# Charge and shape in an antibody interface with a PadR regulator

A protein surface that mixes acidic, basic and aromatic side chains poses a difficult chemical problem. A binder must cover the rings while providing partners for the charged groups it withdraws from water. The site in this study, on a PadR family transcriptional regulator from Herbiconiux, presented such a mixture across helices, strands and loops. The binder was an antibody Fv, with each chain numbered sequentially rather than by an antibody convention. All structures and binding effects described here were computed, and none was measured.

Target sequence: MEPLQRVTPPTVDVLALLLESAGPAFGLDIMKRSGRPSGTVYPILERLERQGWITSEWEEHTDTQLRRRRLYTFTPEGAAAARALLAAHPRP

Starting heavy and light chains: VH: EVQLQQSGAELVKPGASVKLSCTASGFTGTLNHIHWVKQRPEQGLEWIGRINLRSGLTKYDPKFQGKATITADTSSNAAYLQLSSLTSEDTAVYFCARGVFYLEYWGQGTLVTVSS VL: DIVLTQSPASLAVSLGQRATISCRASESLILEDLNVLHWYQQKPGQPPKLLIYRASDLASGIPTRFSGSGSRTDFTLTINPVEADDVATYYCQQSVNSTWAFGGGTKLEIK

Co-folded model of the target and the binder:
Amino acid sequence: MEPLQRVTPPTVDVLALLLESAGPAFGLDIMKRSGRPSGTVYPILERLERQGWITSEWEEHTDTQLRRRRLYTFTPEGAAAARALLAAHPRP
Amino acid sequence: EVQLQQSGAELVKPGASVKLSCTASGFTGTLNHIHWVKQRPEQGLEWIGRINLRSGLTKYDPKFQGKATITADTSSNAAYLQLSSLTSEDTAVYFCARGVFYLEYWGQGTLVTVSS
Amino acid sequence: DIVLTQSPASLAVSLGQRATISCRASESLILEDLNVLHWYQQKPGQPPKLLIYRASDLASGIPTRFSGSGSRTDFTLTINPVEADDVATYYCQQSVNSTWAFGGGTKLEIK
């Protein structure tokens, strides 16, 4: 896992929402709950996954649906790092 | 720098199997998704499937179900593509590539030649 | 399966002119408000190289003469101006669901 070089308010919001989830989270839910657009949220999620903070999979279905939601979960090391980061950058 | 190193060229007989490797270097973290892509001589690109190296979960294009098996070894940051029951249609270059939504890093490709 | 249809299959463009390559999808490529359609360049004997991701975002190290546009089902790669180094085959690729697909490719030549 690679540390974040810059910590921005949108990144803090995404990490906080991922931690608040009791399990995997959908990107659409993160966008809605953060109030931030997909053009902000998705690059953050992509960077977090690239750097080993989170991992993602397609939502499992029994049907042959063409469009599916993407589920994001913390890696163990990512969750620990996110908790430490949020302690240093609290949300209101 | 992220690099994907693939195993060397293979010359194999029809009916045999082959296992290709793709090893990543230049990471400090866990690989996410490794994809395999087939390209027959003078043809386009065909997505075979992918593996999440962290979970081991795989997904395949239906055309490669039963033909291709993707596995991984997280301790060595490696992914493998096994091709079974080889025919002349399997003669191609096989690329590995890394990415979650798009393929940022590509291996150099491995030529598999199936000939009698 | 989602089918990606590229047109033309090949084109020849004079140096300094504009090249336009089309990719059409059999269904919408919107994933959670993003167009997940990507463009790659492949020169002979080389692996593909990412050019454009999410329809219009330029990949690192790619010259600004490459640009992408479009949404939902209709997408365009534009090269302006075309240079000799651009002789290659160009592919679109979708990642809107768990089963990915490439377009058939468009070969660009200099006339």

In the starting model, the heavy chain met the target's strand residues Thr55 to Glu57 and the helix bearing Glu46, Glu49 and Arg50. The light chain reached target Tyr42, Glu46 and Trp58. Each design was compared with the parent sequence, meaning the best one found up to that point.

## 1. Heavy G29Y and N32I

Substituting G29Y and N32I in CDR-H1 sharply reduced predicted binding. Heavy Gly29 had only grazed target Met1, and heavy Asn32 had lain at the edge of target Glu49 and Arg50. The variant could not be placed reliably on the target. A ring in place of glycine may have crowded the loop, or isoleucine may have suited its charged surroundings poorly, but the two effects could not be separated.

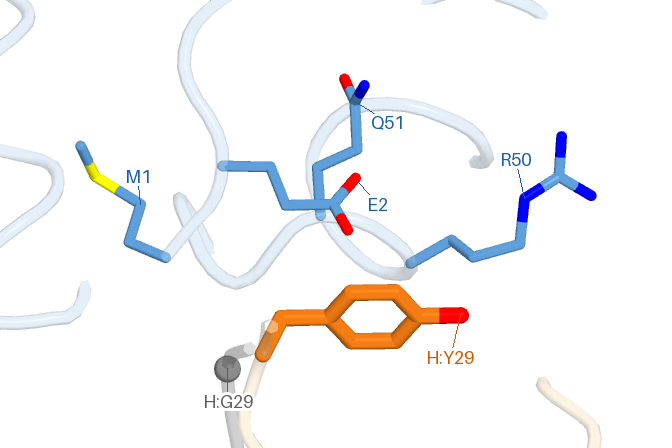
Heavy G29Y is shown near target Met1, Glu2, Arg50 and Gln51, with the old side chain in gray, the new one in orange and target residues in blue. These views use one predicted model apiece and draw its polar contacts as dashes; the discussion ignores those that don't recur across predictions.

## 2. Light I30L and L31V

Computed binding went down steeply with the CDR-L1 pair I30L and L31V. Light Ile30 had made no lasting contact, whereas light Leu31 had rested against target Trp58. No dependable bound structure emerged. Valine is shorter than leucine and branches nearer the backbone, so it may have failed to reach the indole ring, although the change at position 30 could also have disturbed the loop.

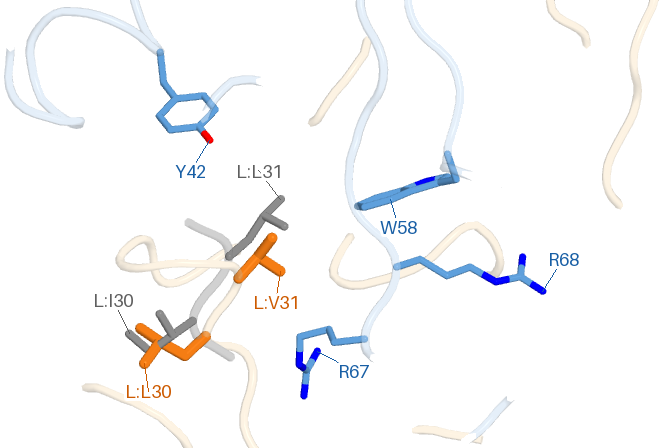
Light I30L and L31V appear with target Tyr42, Trp58, Arg67 and Arg68.

## 3. Heavy Y102M

Heavy Y102M, in CDR-H3, left predicted binding essentially unchanged. The tyrosine had packed against target Glu46 and hydrogen-bonded to it, while methionine made no persistent contact. Heavy Arg50 also lost its salt bridge to target Glu57, but the backbones of heavy Val100 and light Ile30 gained hydrogen bonds to target Arg70 and Arg68, respectively. These gains may have offset the losses. The parent sequence was retained.

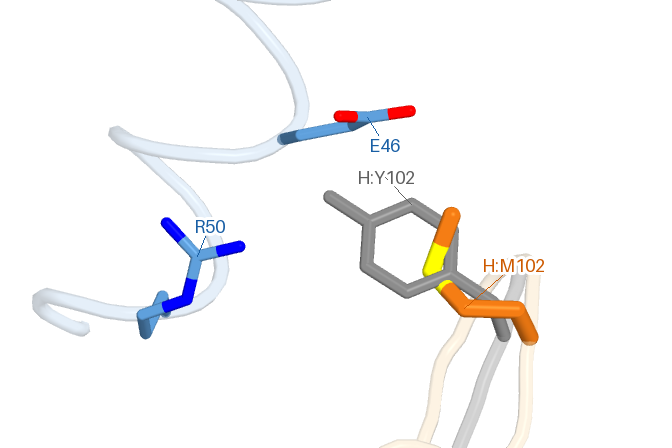
Heavy Y102M is drawn beside target Glu46 and Arg50.

## 4. Light V96S

With V96S in CDR-L3, predicted binding was reduced. Light Val96 had scarcely brushed target Trp58, yet the serine variant had no well-defined binding mode. So marginal a contact did not explain the result, though the valine may have helped support its loop.

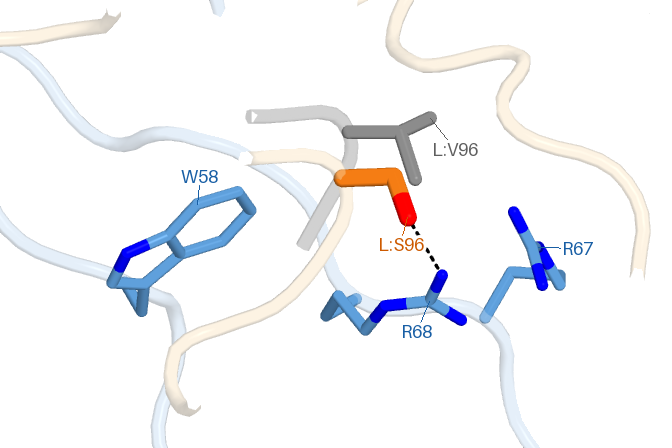
Light V96S is shown with target Trp58, Arg67 and Arg68.

## 5. Light R54L

The CDR-L2 substitution R54L caused a large fall in computed binding. Light Arg54 had formed a salt bridge with target Glu46, and with leucine the placement of the antibody became uncertain. Leucine offers a carboxylate neither charge nor hydrogen bonds, which suggested that the ion pair helped anchor the light chain.

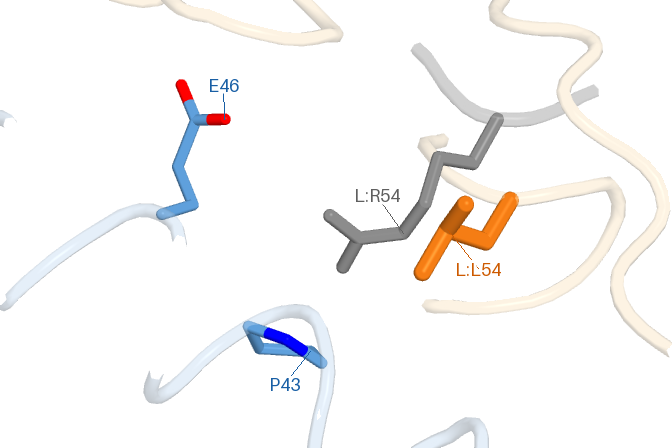
Light R54L is seen next to target Pro43 and Glu46.

## 6. Heavy S55T and V100T

Predicted binding was greatly improved by heavy S55T and V100T together. In CDR-H2, Ser55 had hydrogen-bonded to target Glu57, but its threonine replacement only skimmed that residue and target Thr55. In CDR-H3, Thr100 kept valine's packing against target Glu49 and added a backbone hydrogen bond to target Arg70. Light Leu31 and Glu32 gained packing on target Arg69, and Glu32 bonded to the backbone of target Gly27, while heavy Arg98 lost its bond to the backbone of target Arg50.

Threonine preserves valine's branched shape while adding a hydroxyl, a plausible advantage beside a glutamate. Neither substitution was tested alone, however, so the gain belonged to the pair. This design became the parent sequence.

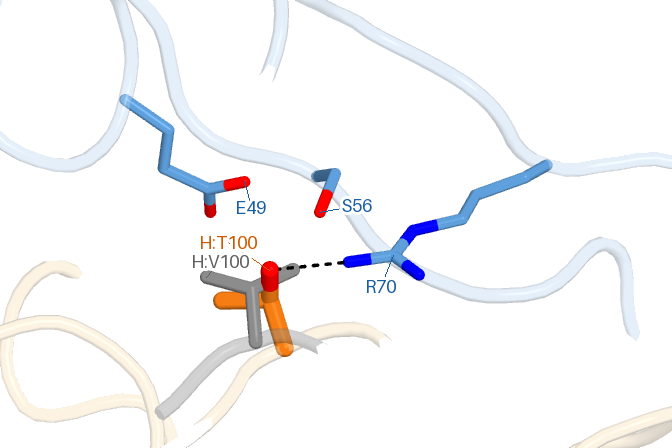
Heavy V100T is pictured among target Glu49, Ser56 and Arg70.

## 7. Heavy T28Y and R54K

Combining T28Y in CDR-H1 with R54K in CDR-H2 reduced predicted binding. Heavy Thr28 had hydrogen-bonded to target Glu2, against which tyrosine merely packed. Heavy Arg54 had lain on target Thr75 and formed a salt bridge with Glu77, whereas lysine touched target Thr55 and Thr75 without making that bridge. Each position thus gave up a polar interaction, and either loss could have contributed.

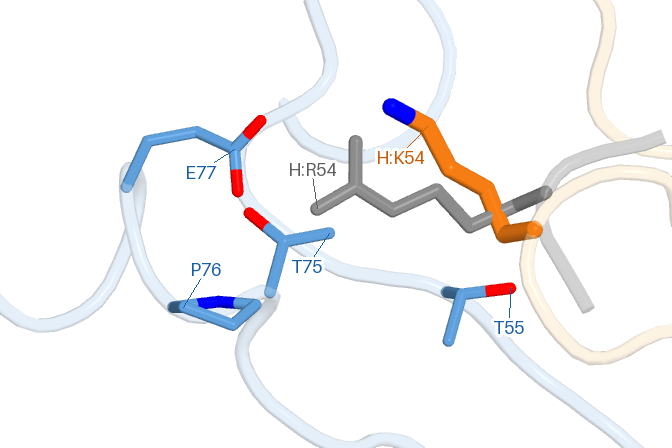
Heavy R54K is displayed with target Thr55, Thr75, Pro76 and Glu77.

## 8. Light R54A

Computed binding went down markedly with light R54A. Alanine could not replace the salt bridge to target Glu46 and held no stable contact. Heavy Tyr102 also lost its hydrogen bond to Glu46, and bonds to target Glu2 and Gly27 disappeared. New bonds from heavy Thr100 to Glu46 and from heavy Arg98 to the backbone of target Arg50 evidently did not compensate. Since both leucine and alanine fared badly here, the missing arginine was a likelier cause than the size of its replacement.

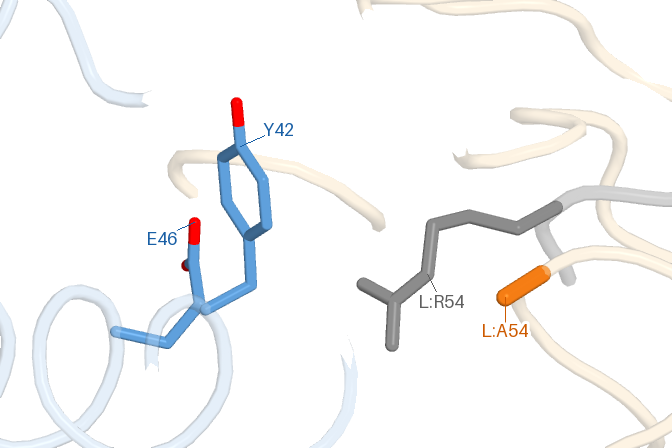
Light R54A is shown facing target Tyr42 and Glu46.

## 9. Light S98W

Light S98W, in CDR-L3, reduced predicted binding. Serine had packed on target Trp58 and hydrogen-bonded to Glu60. Tryptophan touched both Trp58 and target Arg68 but gave up the hydrogen bond. Light Glu27 moved its salt bridge from Arg68 to target Arg67, and the backbone bonds from light Ser28 to Arg68 and heavy Thr100 to target Arg70 were lost. Despite added CDR-H2 contacts with target Glu57, the bulky ring appeared to displace more than it supplied.

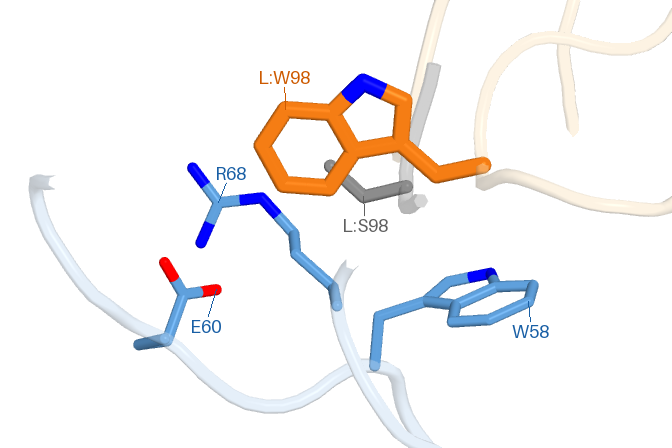
Light S98W appears alongside target Trp58, Glu60 and Arg68.

## 10. Heavy R54K

When heavy R54K was made alone, computed binding went down. Lysine again packed on target Thr55 and Thr75 without bridging to Glu77, so this substitution was sufficient for a predicted loss without T28Y. Keeping the positive charge was not enough, probably because arginine's longer reach and broad guanidinium group suited this carboxylate better.

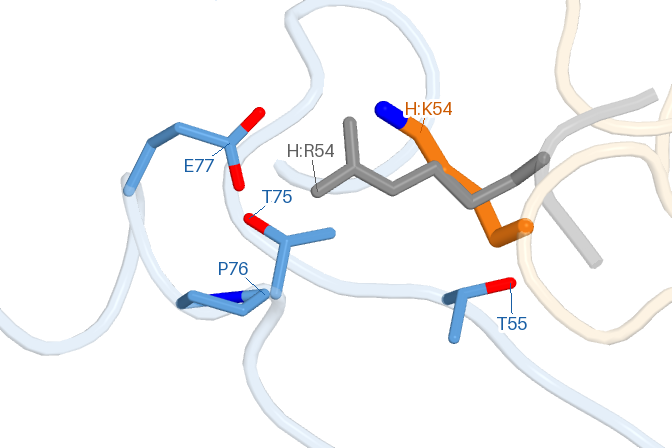
The single substitution heavy R54K is drawn with target Thr55, Thr75, Pro76 and Glu77.

## 11. Light N97F

Predicted binding was reduced by N97F in CDR-L3. Asparagine had made only glancing contact with target Trp58 and Arg68, while phenylalanine packed on target Leu66 and Arg67. Meanwhile, light Leu31 and Glu32 left target Arg69, and Glu32 lost its bond to the backbone of target Gly27. The new packing seemed to come at the expense of neighboring CDR-L1.

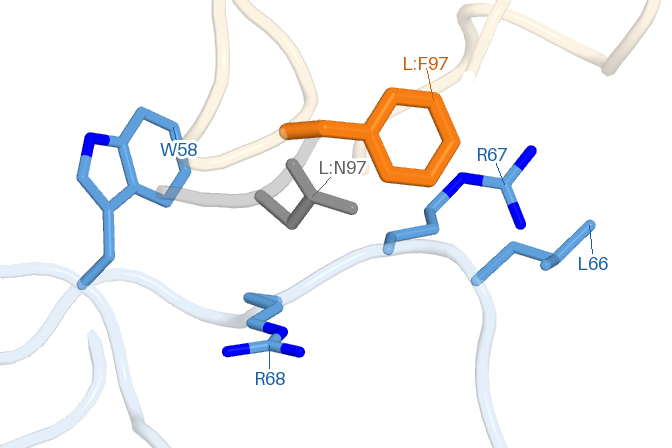
Light N97F is shown near target Trp58, Leu66, Arg67 and Arg68.

## 12. Light L34F and W100V

The light-chain pair L34F and W100V made no appreciable difference to computed binding. In CDR-L1, Phe34 kept leucine's contact with target Tyr42 and extended it to Ser38. In CDR-L3, Val100 lost tryptophan's packing on target Trp58. Heavy Phe101 and the backbone of light Asn97 picked up contacts with Trp58, and heavy His33 bonded to target Glu49, while contacts with target Gly27, Arg69 and Arg70 were lost. The exchanges apparently balanced, and neither substitution was kept.

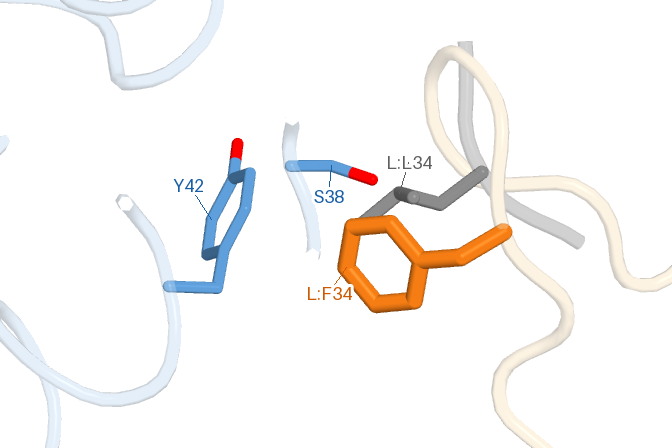
Light L34F is seen against target Ser38 and Tyr42.

## 13. Light V36R

Light V36R, in CDR-L1, improved predicted binding. Valine had made no regular contact, but arginine reached target Glu46 and formed a salt bridge, giving the acid targeted by light Arg54 another positive partner. Light Glu32 gained a hydrogen bond to target Tyr72, and heavy-chain contacts with target Glu57 and Arg50 were added, while others with target Glu2, Arg69 and Arg70 lapsed. The new ion pair was the most direct explanation for the gain, and this design became the parent sequence.

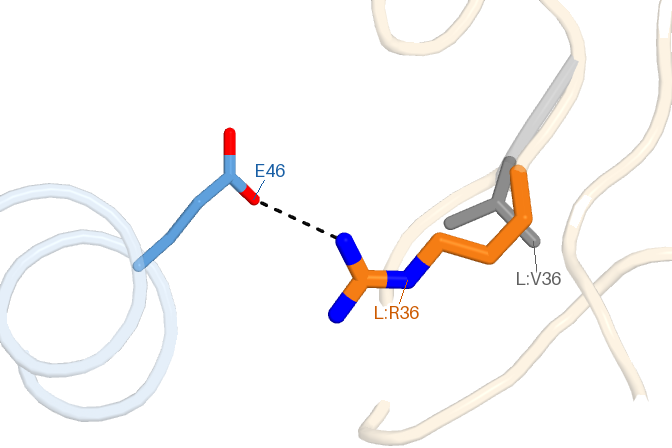
Light V36R is shown with target Glu46, the old binder being laid onto the new pose.

## 14. Light E32R

Reversing a CDR-L1 charge with E32R reduced predicted binding severely. Light Glu32 had nestled among target Tyr42, Arg70 and Tyr72, hydrogen-bonding to the last. With arginine, no trustworthy arrangement of the complex was found. A longer, positive side chain was probably repelled by Arg70 and could not accept a hydrogen bond from the tyrosine.

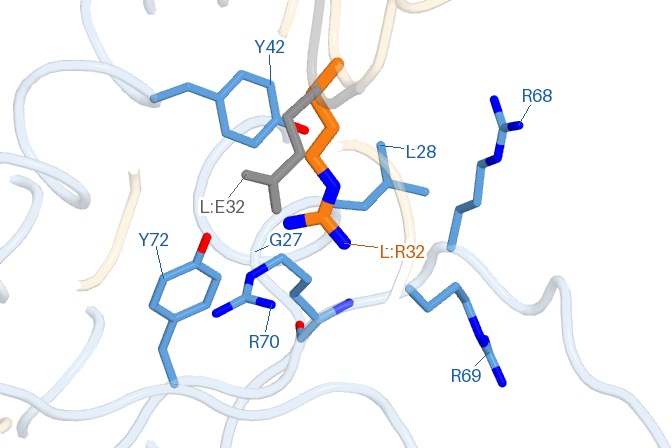
Light E32R, with the variant laid onto the earlier design's pose, is shown among target residues including Tyr42, Arg68, Arg70 and Tyr72.

## 15. Light W100L

Computed binding went up with W100L in CDR-L3. Light Trp100 no longer had a consistent target contact in this parent sequence, and leucine had none either, so the contacts did not explain the gain. An indirect effect on loop shape or on packing between the chains was possible. The substitution was kept.

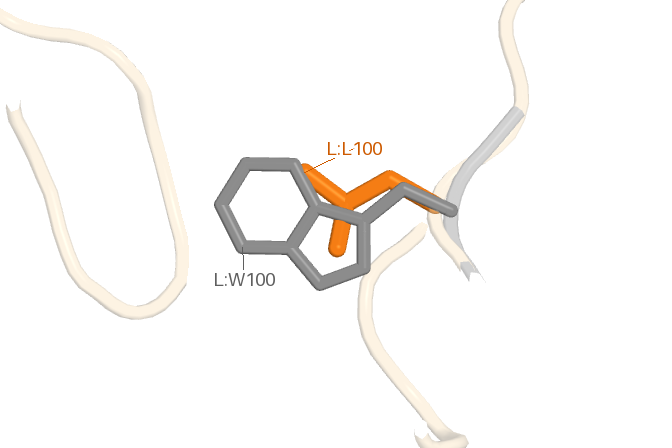
Light W100L is shown with no target residue close enough to be drawn.

## The resulting antibody

Design 15 was the best overall, carrying heavy S55T and V100T with light V36R and W100L. Its predicted binding was greatly improved over the start, and its interface was modelled with confidence.

Final heavy and light chains: VH: EVQLQQSGAELVKPGASVKLSCTASGFTGTLNHIHWVKQRPEQGLEWIGRINLRTGLTKYDPKFQGKATITADTSSNAAYLQLSSLTSEDTAVYFCARGTFYLEYWGQGTLVTVSS VL: DIVLTQSPASLAVSLGQRATISCRASESLILEDLNRLHWYQQKPGQPPKLLIYRASDLASGIPTRFSGSGSRTDFTLTINPVEADDVATYYCQQSVNSTLAFGGGTKLEIK

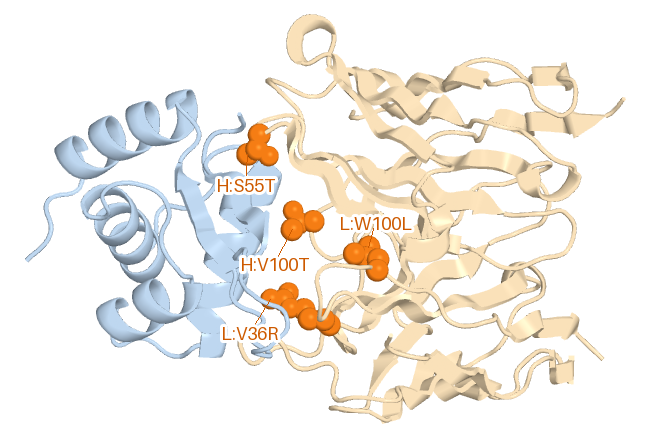
The whole final complex is shown with the target in pale blue, the binder in pale orange and the side chains that differ from the start as orange spheres.

## What the target wants from a binder

The predictions favored arginines facing the target's acids: light Arg36 and Arg54 at Glu46, and heavy Arg54 at Glu77. They also favored an acid at light position 32, among target Tyr42, Arg70 and Tyr72. In the final model, light Glu27 paired with target Arg68 and heavy Glu104 with target Arg50, although neither was varied.

Compact polar side chains served the other glutamates, with heavy His33 and Thr100 hydrogen-bonding to target Glu49, and heavy Asn52 and Thr55 to target Glu57. Nonpolar packing came from light Leu31 on target Trp58, light Leu34 on target Tyr42 and Pro43, and heavy Phe101 on target Glu46 and Arg70. In CDR-L3, the predictions preferred Val96, the modest Asn97 and Ser98, and leucine over tryptophan at position 100.

They disfavored removing the charge at light 54, exchanging arginine for lysine at heavy 54, reversing the charge at light 32, and adding aromatic bulk at light 97 or 98. The paired changes at heavy 29 and 32 and at light 30 and 31 were also strongly disfavored, a reminder that residues with little direct contact cannot be assumed free to change.